Student: The target is a bacterial phosphonoacetate hydrolase, with this sequence: MNIPPCPSCGSPYGYEMDDKLVCPECSYEWIPSSEEEVEEGLIVKDANGTQLADGDAVVIVKDLPVKGAPKPIKAGTKVRSIRLVEGDHNIDCKIDGFGSMALKSEFVRKA

The starting minibinder is: SMYEAYAMYNELRANGLDETADKFLDFFKRLPSLGEKEADALFVKTLTSVSEDLREHFGGDYENPEYNRLHDGVAALMINYVDAYIEYLRNQ

In silico complex, binder last:
Amino acid sequence: MNIPPCPSCGSPYGYEMDDKLVCPECSYEWIPSSEEEVEEGLIVKDANGTQLADGDAVVIVKDLPVKGAPKPIKAGTKVRSIRLVEGDHNIDCKIDGFGSMALKSEFVRKA
Amino acid sequence: SMYEAYAMYNELRANGLDETADKFLDFFKRLPSLGEKEADALFVKTLTSVSEDLREHFGGDYENPEYNRLHDGVAALMINYVDAYIEYLRNQ
């Protein structure tokens, strides 16, 4: 099925113009529904229950030991941008002096 | 608890960290008068400052047991206190 009925009036006579569909009956224009919502319901909250989002800045609220490193990640370390991921360690980030790190959101606070 | 905050304050002073102890205790004394955003900002500022003071006082020796004991204690007390306070505010 190439062209769905118009969402506004139900006309089956819609036609494609550029990257959108146009209804000749009511002039309604819409984007083909081939682009699904990719919202997967990933909800990540910091240590105080504040919801986090990709790109958020956070402050580490406790020292985090790093395997193979001589020093822990210090409490008070600011992480400028996070990426939320599925799993137990649900924050990917890059921390100066430690490189790429996977953290648990329970150990950070949204700045 | 405030009892535990005063105990850590005295521990910091016993280690010669008088100014650091004052900053630490000030956080606990001021937090109850603040909204959530201000409390979070004071938490970050105070933890960072106290953490740096401890590092400097112990010469940057992250393997020093006394440094780690004091740092862990400070962090735990501040986190526990601010978490409880924010939860209180959210339940008003």
């Amino acid at each position: 099925m190439n062209i769905p009925p118009c969402p506004s009036c139900g006309s089956p006579y819609g036609y494609e113009m550029d990257d959108k569909l146009v209804c000749p009956e009511c002039s309604y224009e819409w984007i083909p529904s081939s682009e699904e919502e990719v919202e997967e319901g990933l909800i990540v909250k910091d240590a105080n229950g504040t919801q986090l989002a990709d790109g958020d800045a956070v402050v580490i609220v406790k020292d985090l030991p790093v395997k193979g490193a001589p020093k822990p990640i210090k409490a008070g370390t600011k992480v400028r941008s996070i990426r939320l991921v599925e799993g137990d360690h649900n924050i990917d980030c890059k921390i100066d002096g430690f490189g790429s790190m996977a953290l648990k959101s329970e150990f950070v606070r949204k700045a | 608890s405030m009892y535990e905050a005063y105990a850590m304050y005295n521990e910091l002073r016993a280690n010669g960290l008088d100014e650091t102890a004052d900053k630490f205790l000030d956080f606990f004394k001021r937090l109850p008068s603040l909204g959530e955003k201000e409390a979070d900002a004071l938490f970050v500022k105070t933890l960072t400052s106290v953490s740096e003071d401890l590092r400097e006082h112990f010469g940057g020796d992250y393997e020093n047991p006394e440094y780690n004991r004091l740092h862990d204690g400070v962090a735990a007390l501040m986190i526990n206190y601010v978490d409880a306070y924010i939860e209180y505010l959210r339940n008003q």

Tutor: All structures and binding outcomes here are computed predictions, not measurements.

Student: Which way does the first step, D40W+V44W, shift affinity?

Tutor: Downward; predicted affinity drops. Both mutations put bulky tryptophans on binder helix 3. Neither the start nor this variant docks convincingly, so contacts cannot explain the drop. The start remains the current lead.

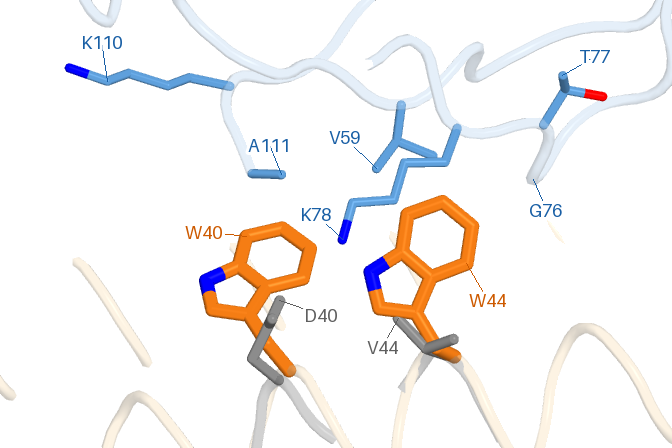
D40W+V44W near target Val59, Gly76 and Lys78, with the old binder laid onto the new pose, old side chains gray, new ones orange and target residues blue. Each close-up shows one of several predicted models, with close polar atoms joined by dashes; the text follows the consensus of the predictions, so the two can differ.

Student: Does N10Y+L47I make the binder stickier?

Tutor: Yes, far stickier in the prediction, and it becomes the current lead. A defined pose appears, with Ile47 on binder helix 3 grazing target Val61, Ala75 and Gly76. Tyr10, on binder helix 1, makes no lasting contact. Isoleucine branches closer to the backbone than leucine and may fit this small nonpolar patch better, but either mutation could contribute.

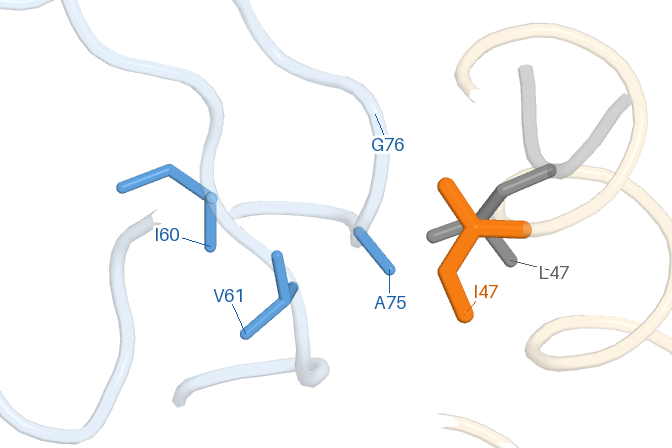
L47I beside target Val61, Ala75 and Gly76.

Student: Would D40N+I47L be a gain or a loss?

Tutor: A large predicted loss, leaving no reliable pose. Binder Asp40 forms a salt bridge with target Arg109, which neutral asparagine cannot keep, and position 47 returns to leucine. Either change could be responsible.

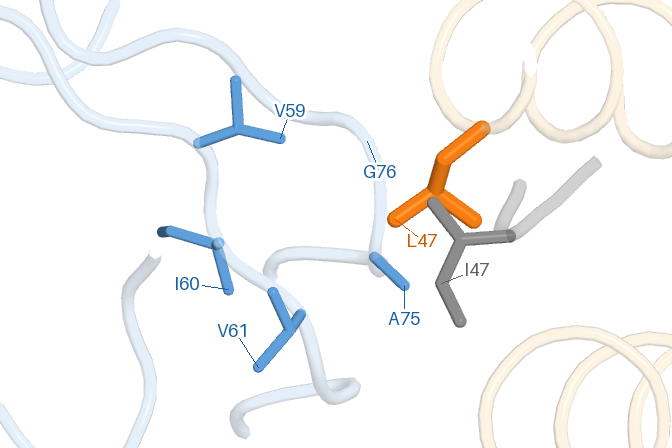
I47L with target Val59, Val61, Ala75 and Gly76.

Student: Does the N68H+A75Y variant bind more tightly than the current lead?

Tutor: No; modelled binding is far weaker, and the placement becomes uncertain. On binder helix 4, Asn68 hydrogen-bonds to target Lys62, while binder Ala75 lightly touches target Val61. Tyrosine may be too large for alanine's space, though this pair alone cannot separate the mutations.

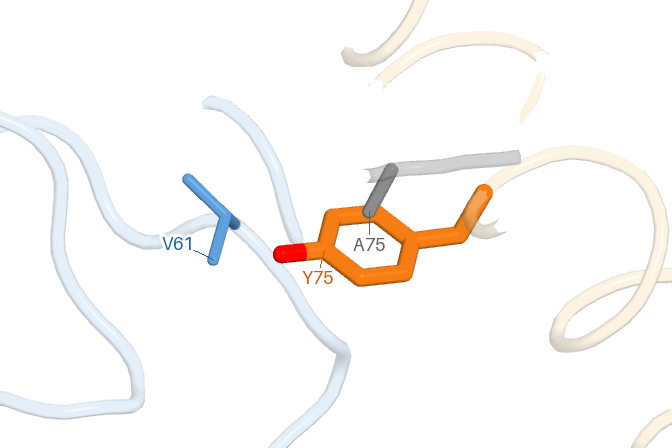
A75Y next to target Val61.

Student: Could H71E+V82D weaken the interaction?

Tutor: Yes, it is predicted to weaken it greatly, with no settled pose. Binder His71 rests against target Lys62, and binder Val82 against target Arg109. Acids might seem natural partners, but lysine and arginine also have long hydrocarbon stems, and packing against those may matter more here.

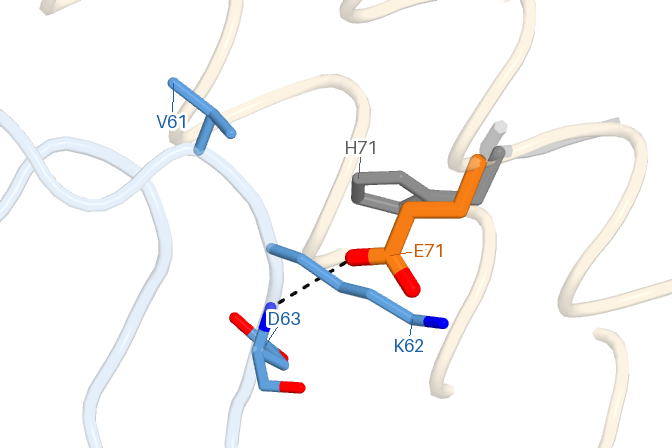
H71E alongside target Val61, Lys62 and Asp63.

Student: In which direction does T48V+I79F move affinity?

Tutor: Sharply downward, by prediction, and the docking is unresolved. Valine lacks the hydroxyl with which binder Thr48 hydrogen-bonds to the backbone of target Ala75. Binder Ile79 nestles against target Asn48, Val61 and Arg109, where a rigid phenylalanine ring may fit poorly.

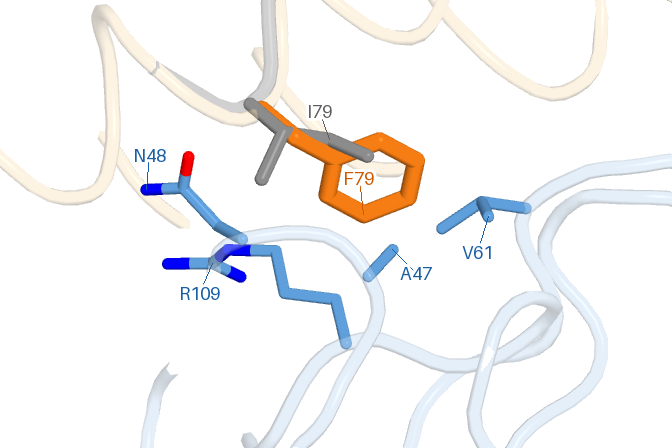
I79F near target Asn48, Val61 and Arg109, with the variant laid onto the earlier design's pose.

Student: Is the binder stickier with T48V+N80L?

Tutor: No, it is expected to be much less sticky. Binder Val48 gives up that backbone hydrogen bond and only skims target Val59, Gly76 and Lys78. Binder Asn80 brushes target Asn48, whereas leucine finds no steady partner, and binder Val44 loses its packing against target Gly76. Both steps containing T48V fare badly, suggesting the hydroxyl matters, though neither isolates it.

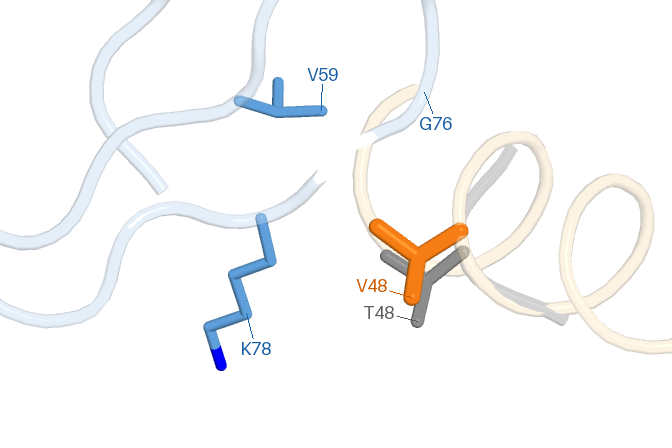
T48V near target Val59, Gly76 and Lys78, with the old binder laid onto the new pose.

Student: Is H71L+I86R a gain or a loss for binding?

Tutor: A heavy computed loss, without a dependable pose. Leucine removes the binder His71 ring that lies against target Lys62. Binder Ile86 just reaches target Arg109, so arginine there could bring two positive charges together. Their separate costs are unknown.

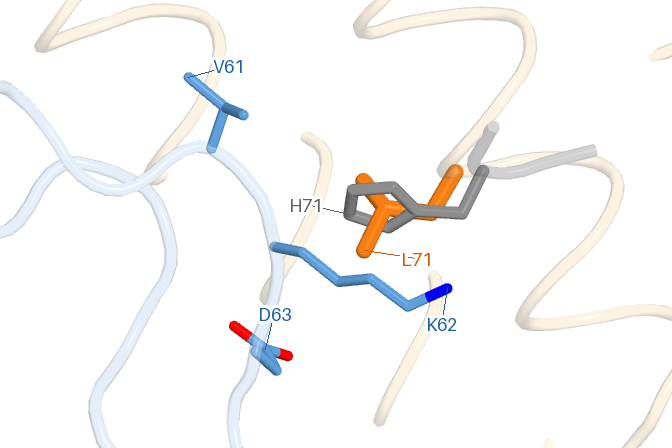
H71L beside target Val61, Lys62 and Asp63.

Student: Does F43W+Y62Q give tighter binding than the current lead?

Tutor: No; predicted binding is much weaker, and no clear arrangement emerges. Binder Phe43 presses against target Val61 and Arg109, while Tyr62, in a binder loop, lies against target Asp63 and Pro65. Tryptophan may overfill the first site, and glutamine removes a broad aromatic surface from the second.

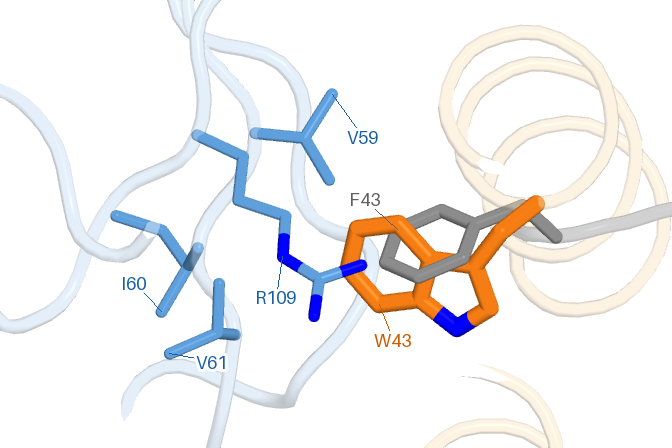
F43W with target Val59, Val61 and Arg109.

Student: Could D72W weaken the interaction?

Tutor: Yes, severely, according to the prediction. Binder Asp72 forms a salt bridge with target Lys62. Tryptophan instead leans on target Val61, Lys62 and Phe107. Since this mutation comes alone, it suggests that the added packing cannot repay the loss of the charge pair.

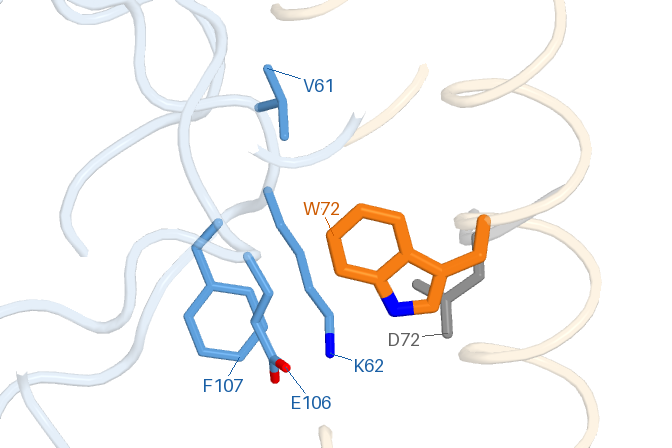
D72W among target Val61, Lys62, Glu106 and Phe107.

Student: Which way does R55M+Y67F shift affinity?

Tutor: Far downward in the model, with no trustworthy pose. Binder Arg55 packs against target Asp63 and forms a salt bridge with it, despite the like charge of nearby target Lys74. Methionine removes attraction and repulsion alike. Binder Tyr67, which grazes target Lys62 and Asp63, loses its hydroxyl. The missing bridge is a plausible but unproven cause.

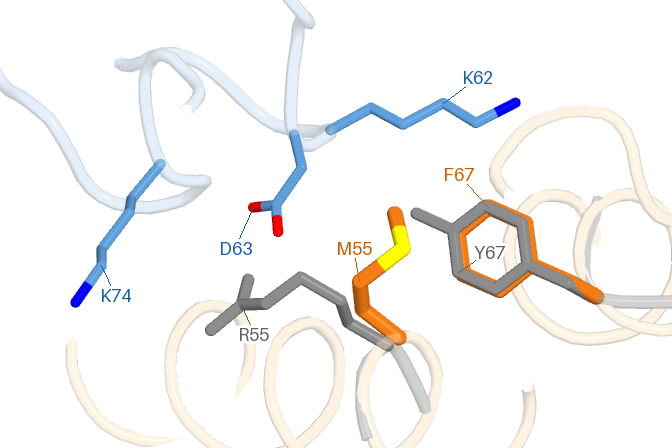
R55M+Y67F near target Lys62, Asp63 and Lys74, with the variant laid onto the earlier design's pose.

Student: Does E56D+G59N make the binder stickier?

Tutor: Yes, it is predicted to be stickier, and becomes the current lead, keeping N10Y+L47I. Neither binder position 56, on helix 3, nor 59, in a loop, steadily touches the target before or after. However, binder Tyr62 gains a hydrogen bond to target Asp63. The pair may act indirectly by adjusting the loop.

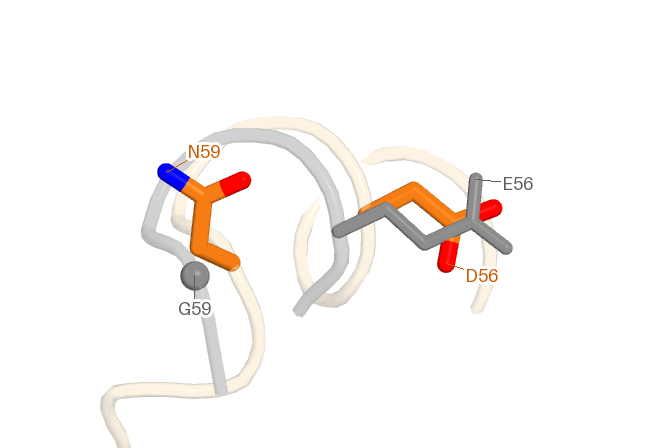
E56D+G59N, with no target residue close enough to be drawn.

Student: Would V82E be a gain or a loss?

Tutor: A large loss in predicted binding, and the pose becomes unreliable. Binder Val82 offers a compact nonpolar surface to target Arg109. Glutamate could in principle pair with that arginine, yet it fares badly, as does the earlier variant containing V82D. This position appears to favor packing over charge.

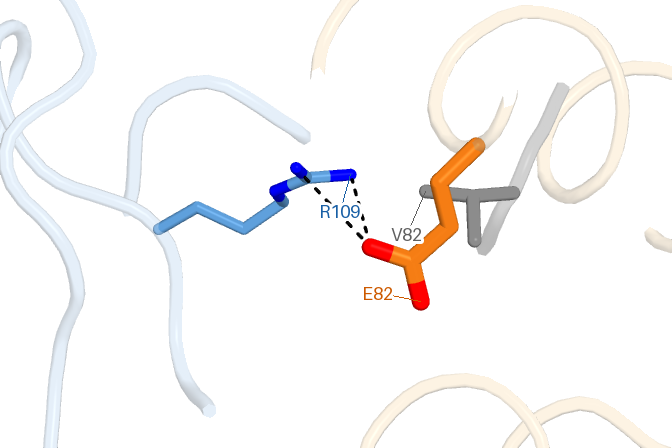
V82E next to target Arg109.

Student: Does the A75F+V82Q variant bind more tightly?

Tutor: No; computed binding is far weaker, with no convincing placement. Phenylalanine may crowd the spot where binder Ala75 meets target Val61. Glutamine, though neutral, again puts a polar group in place of binder Val82 against target Arg109. Either could explain it.

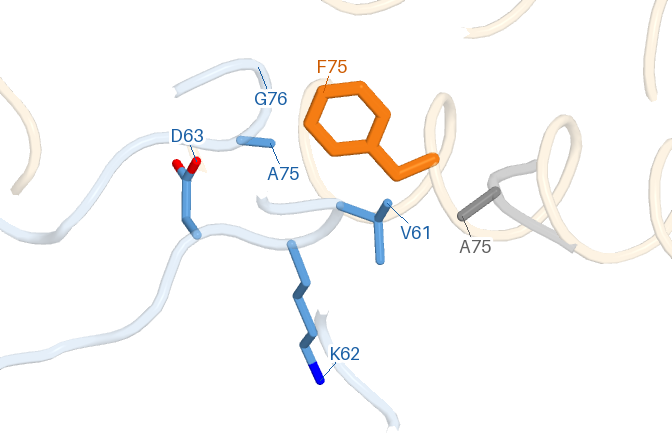
A75F near target Val61, Lys62 and Asp63.

Student: Might I47Y weaken the interaction?

Tutor: Yes, it is expected to weaken it greatly, and the docking loses definition. Binder Ile47 only brushes target Val61, Ala75 and Gly76, but light contact need not mean spare room. Tyrosine's long ring and polar tip probably suit this patch poorly.

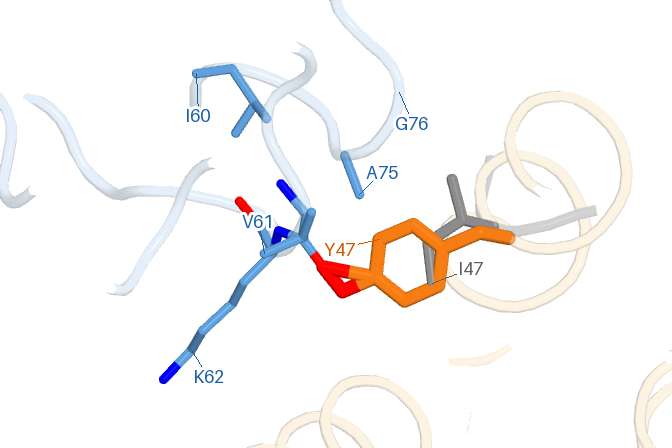
I47Y beside target Val61, Lys62, Ala75 and Gly76.

Student: Where does D72Y send affinity?

Tutor: Steeply downward, as modelled. The salt bridge from binder Asp72 to target Lys62 disappears, and tyrosine makes no consistent contact in return. Two different aromatics now lose here as single mutations, strengthening the inference that the negative charge matters.

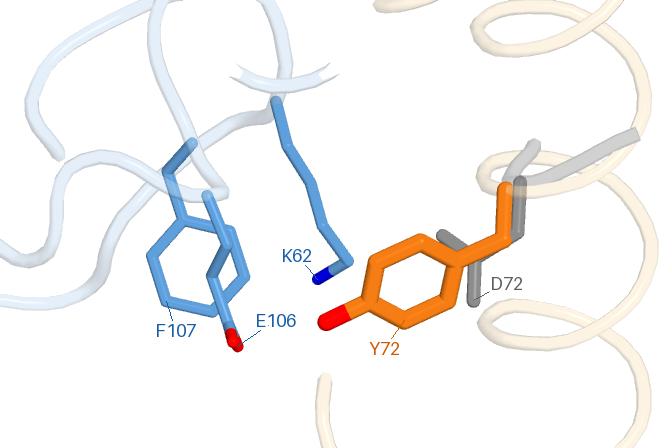
D72Y with target Lys62, Glu106 and Phe107.

Student: Does I79E+N80S make the binder stickier?

Tutor: No, far less sticky in the prediction, with no well-defined pose. Glutamate puts a charge where binder Ile79 packs against target Asn48, Val61 and Arg109, and shielding a charge from water is costly. Serine shortens binder Asn80, which just reaches target Asn48. Lost packing seems likelier to matter, but is not isolated.

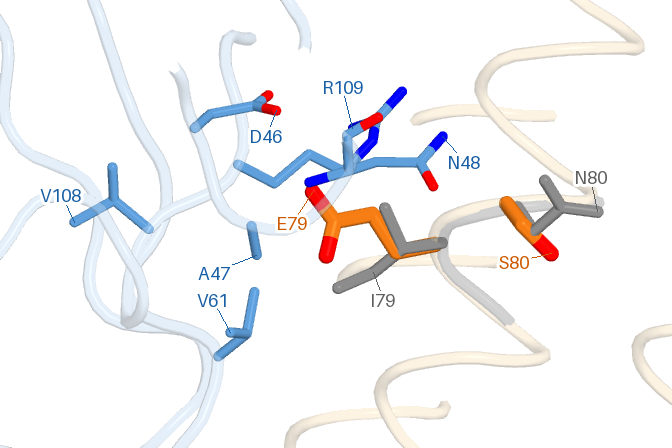
I79E+N80S near target Asn48, Val61 and Arg109, with the variant laid onto the earlier design's pose.

Student: Is F43Y+S51E a gain or a loss?

Tutor: A major predicted loss, leaving the placement in doubt. Tyrosine adds a hydroxyl where binder Phe43 meets target Val61 and Arg109. Binder Ser51 lightly touches target Asp63 and Ala75, so a longer, negative glutamate could crowd them or repel the aspartate. Both mutations may contribute.

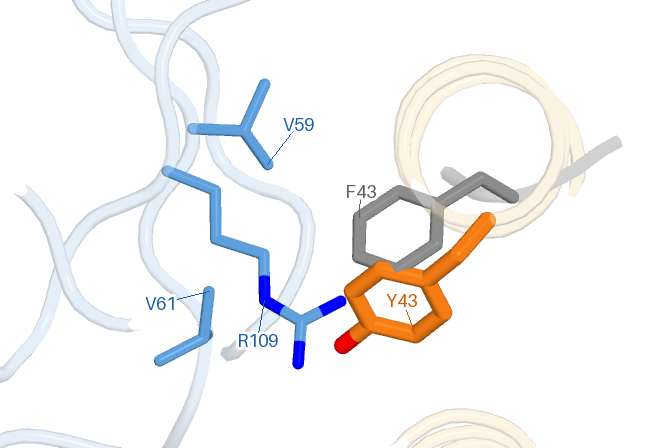
F43Y alongside target Val59, Val61 and Arg109.

Student: Does the variant with N68H alone bind more tightly than the current lead?

Tutor: Yes, it is predicted to bind more tightly, and it takes the lead. Binder His68 keeps asparagine's hydrogen bond to target Lys62 and also packs against it, probably thanks to its flat ring. Binder Ser51 gains a hydrogen bond to target Asp63, and binder His71 gains one to the backbone of target Val61. This points to A75Y as the likely problem in N68H+A75Y, although that variant also lacks E56D+G59N.

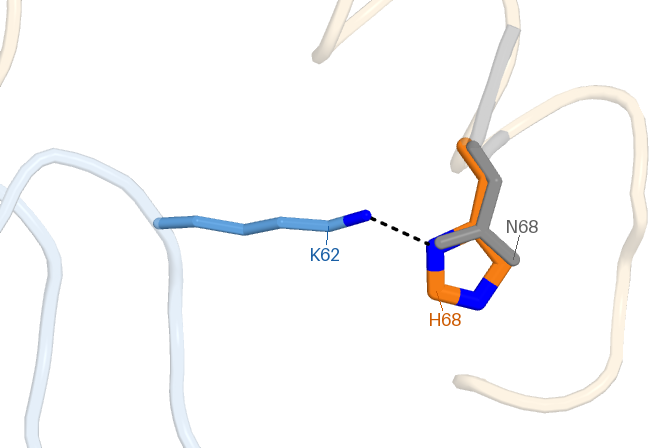
N68H beside target Lys62.

Student: Which design is best overall?

Tutor: The one carrying N10Y+L47I+E56D+G59N+N68H. Its predicted binding is far better than the start's, and its interface is modelled with confidence. Its sequence is: SMYEAYAMYYELRANGLDETADKFLDFFKRLPSLGEKEADALFVKTITSVSEDLRDHFNGDYENPEYHRLHDGVAALMINYVDAYIEYLRNQ

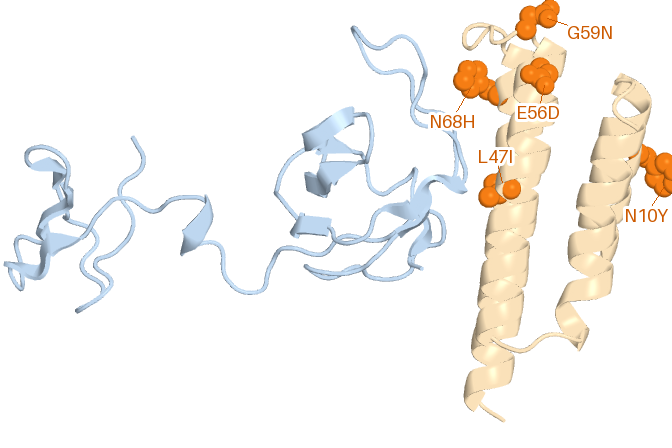
The whole final complex, with the target pale blue, the binder pale orange and side chains that differ from the start as orange spheres.

Student: What does this target want from a binder?

Tutor: The predictions favor nonpolar packing combined with precisely placed polar partners, supplied by binder helices 3 and 4 and the loop between them. Binder Phe43 and Ile79 cover target Val61 and Arg109, binder Val82 also meets that arginine, and binder Val44 rests on target Val59 and Lys78. Isoleucine appears to suit binder position 47, and small alanine position 75.

For charge, they favor binder Asp40 and Asp83 facing target Arg109, binder Asp72 facing target Lys62, and binder Arg55 facing target Asp63. Binder Asp83 also hydrogen-bonds to target Asn48, though it lies near the like charge of target Asp46. Histidines at binder positions 68 and 71 combine hydrogen bonding with packing against target Lys62. Binder Ser51 and Tyr62 hydrogen-bond to target Asp63, with the tyrosine also covering target Pro65 and Pro72.

The clearest things to avoid in the binder are aromatics at 72, tyrosine at 47 and glutamate at 82. Paired mutations also argue, less firmly, against large rings at 75, replacing Phe43 or Ile79, and removing the Thr48 hydroxyl. Even beside a positive target residue, the predictions favor keeping a well-fitted packing side chain over swapping it for an acid.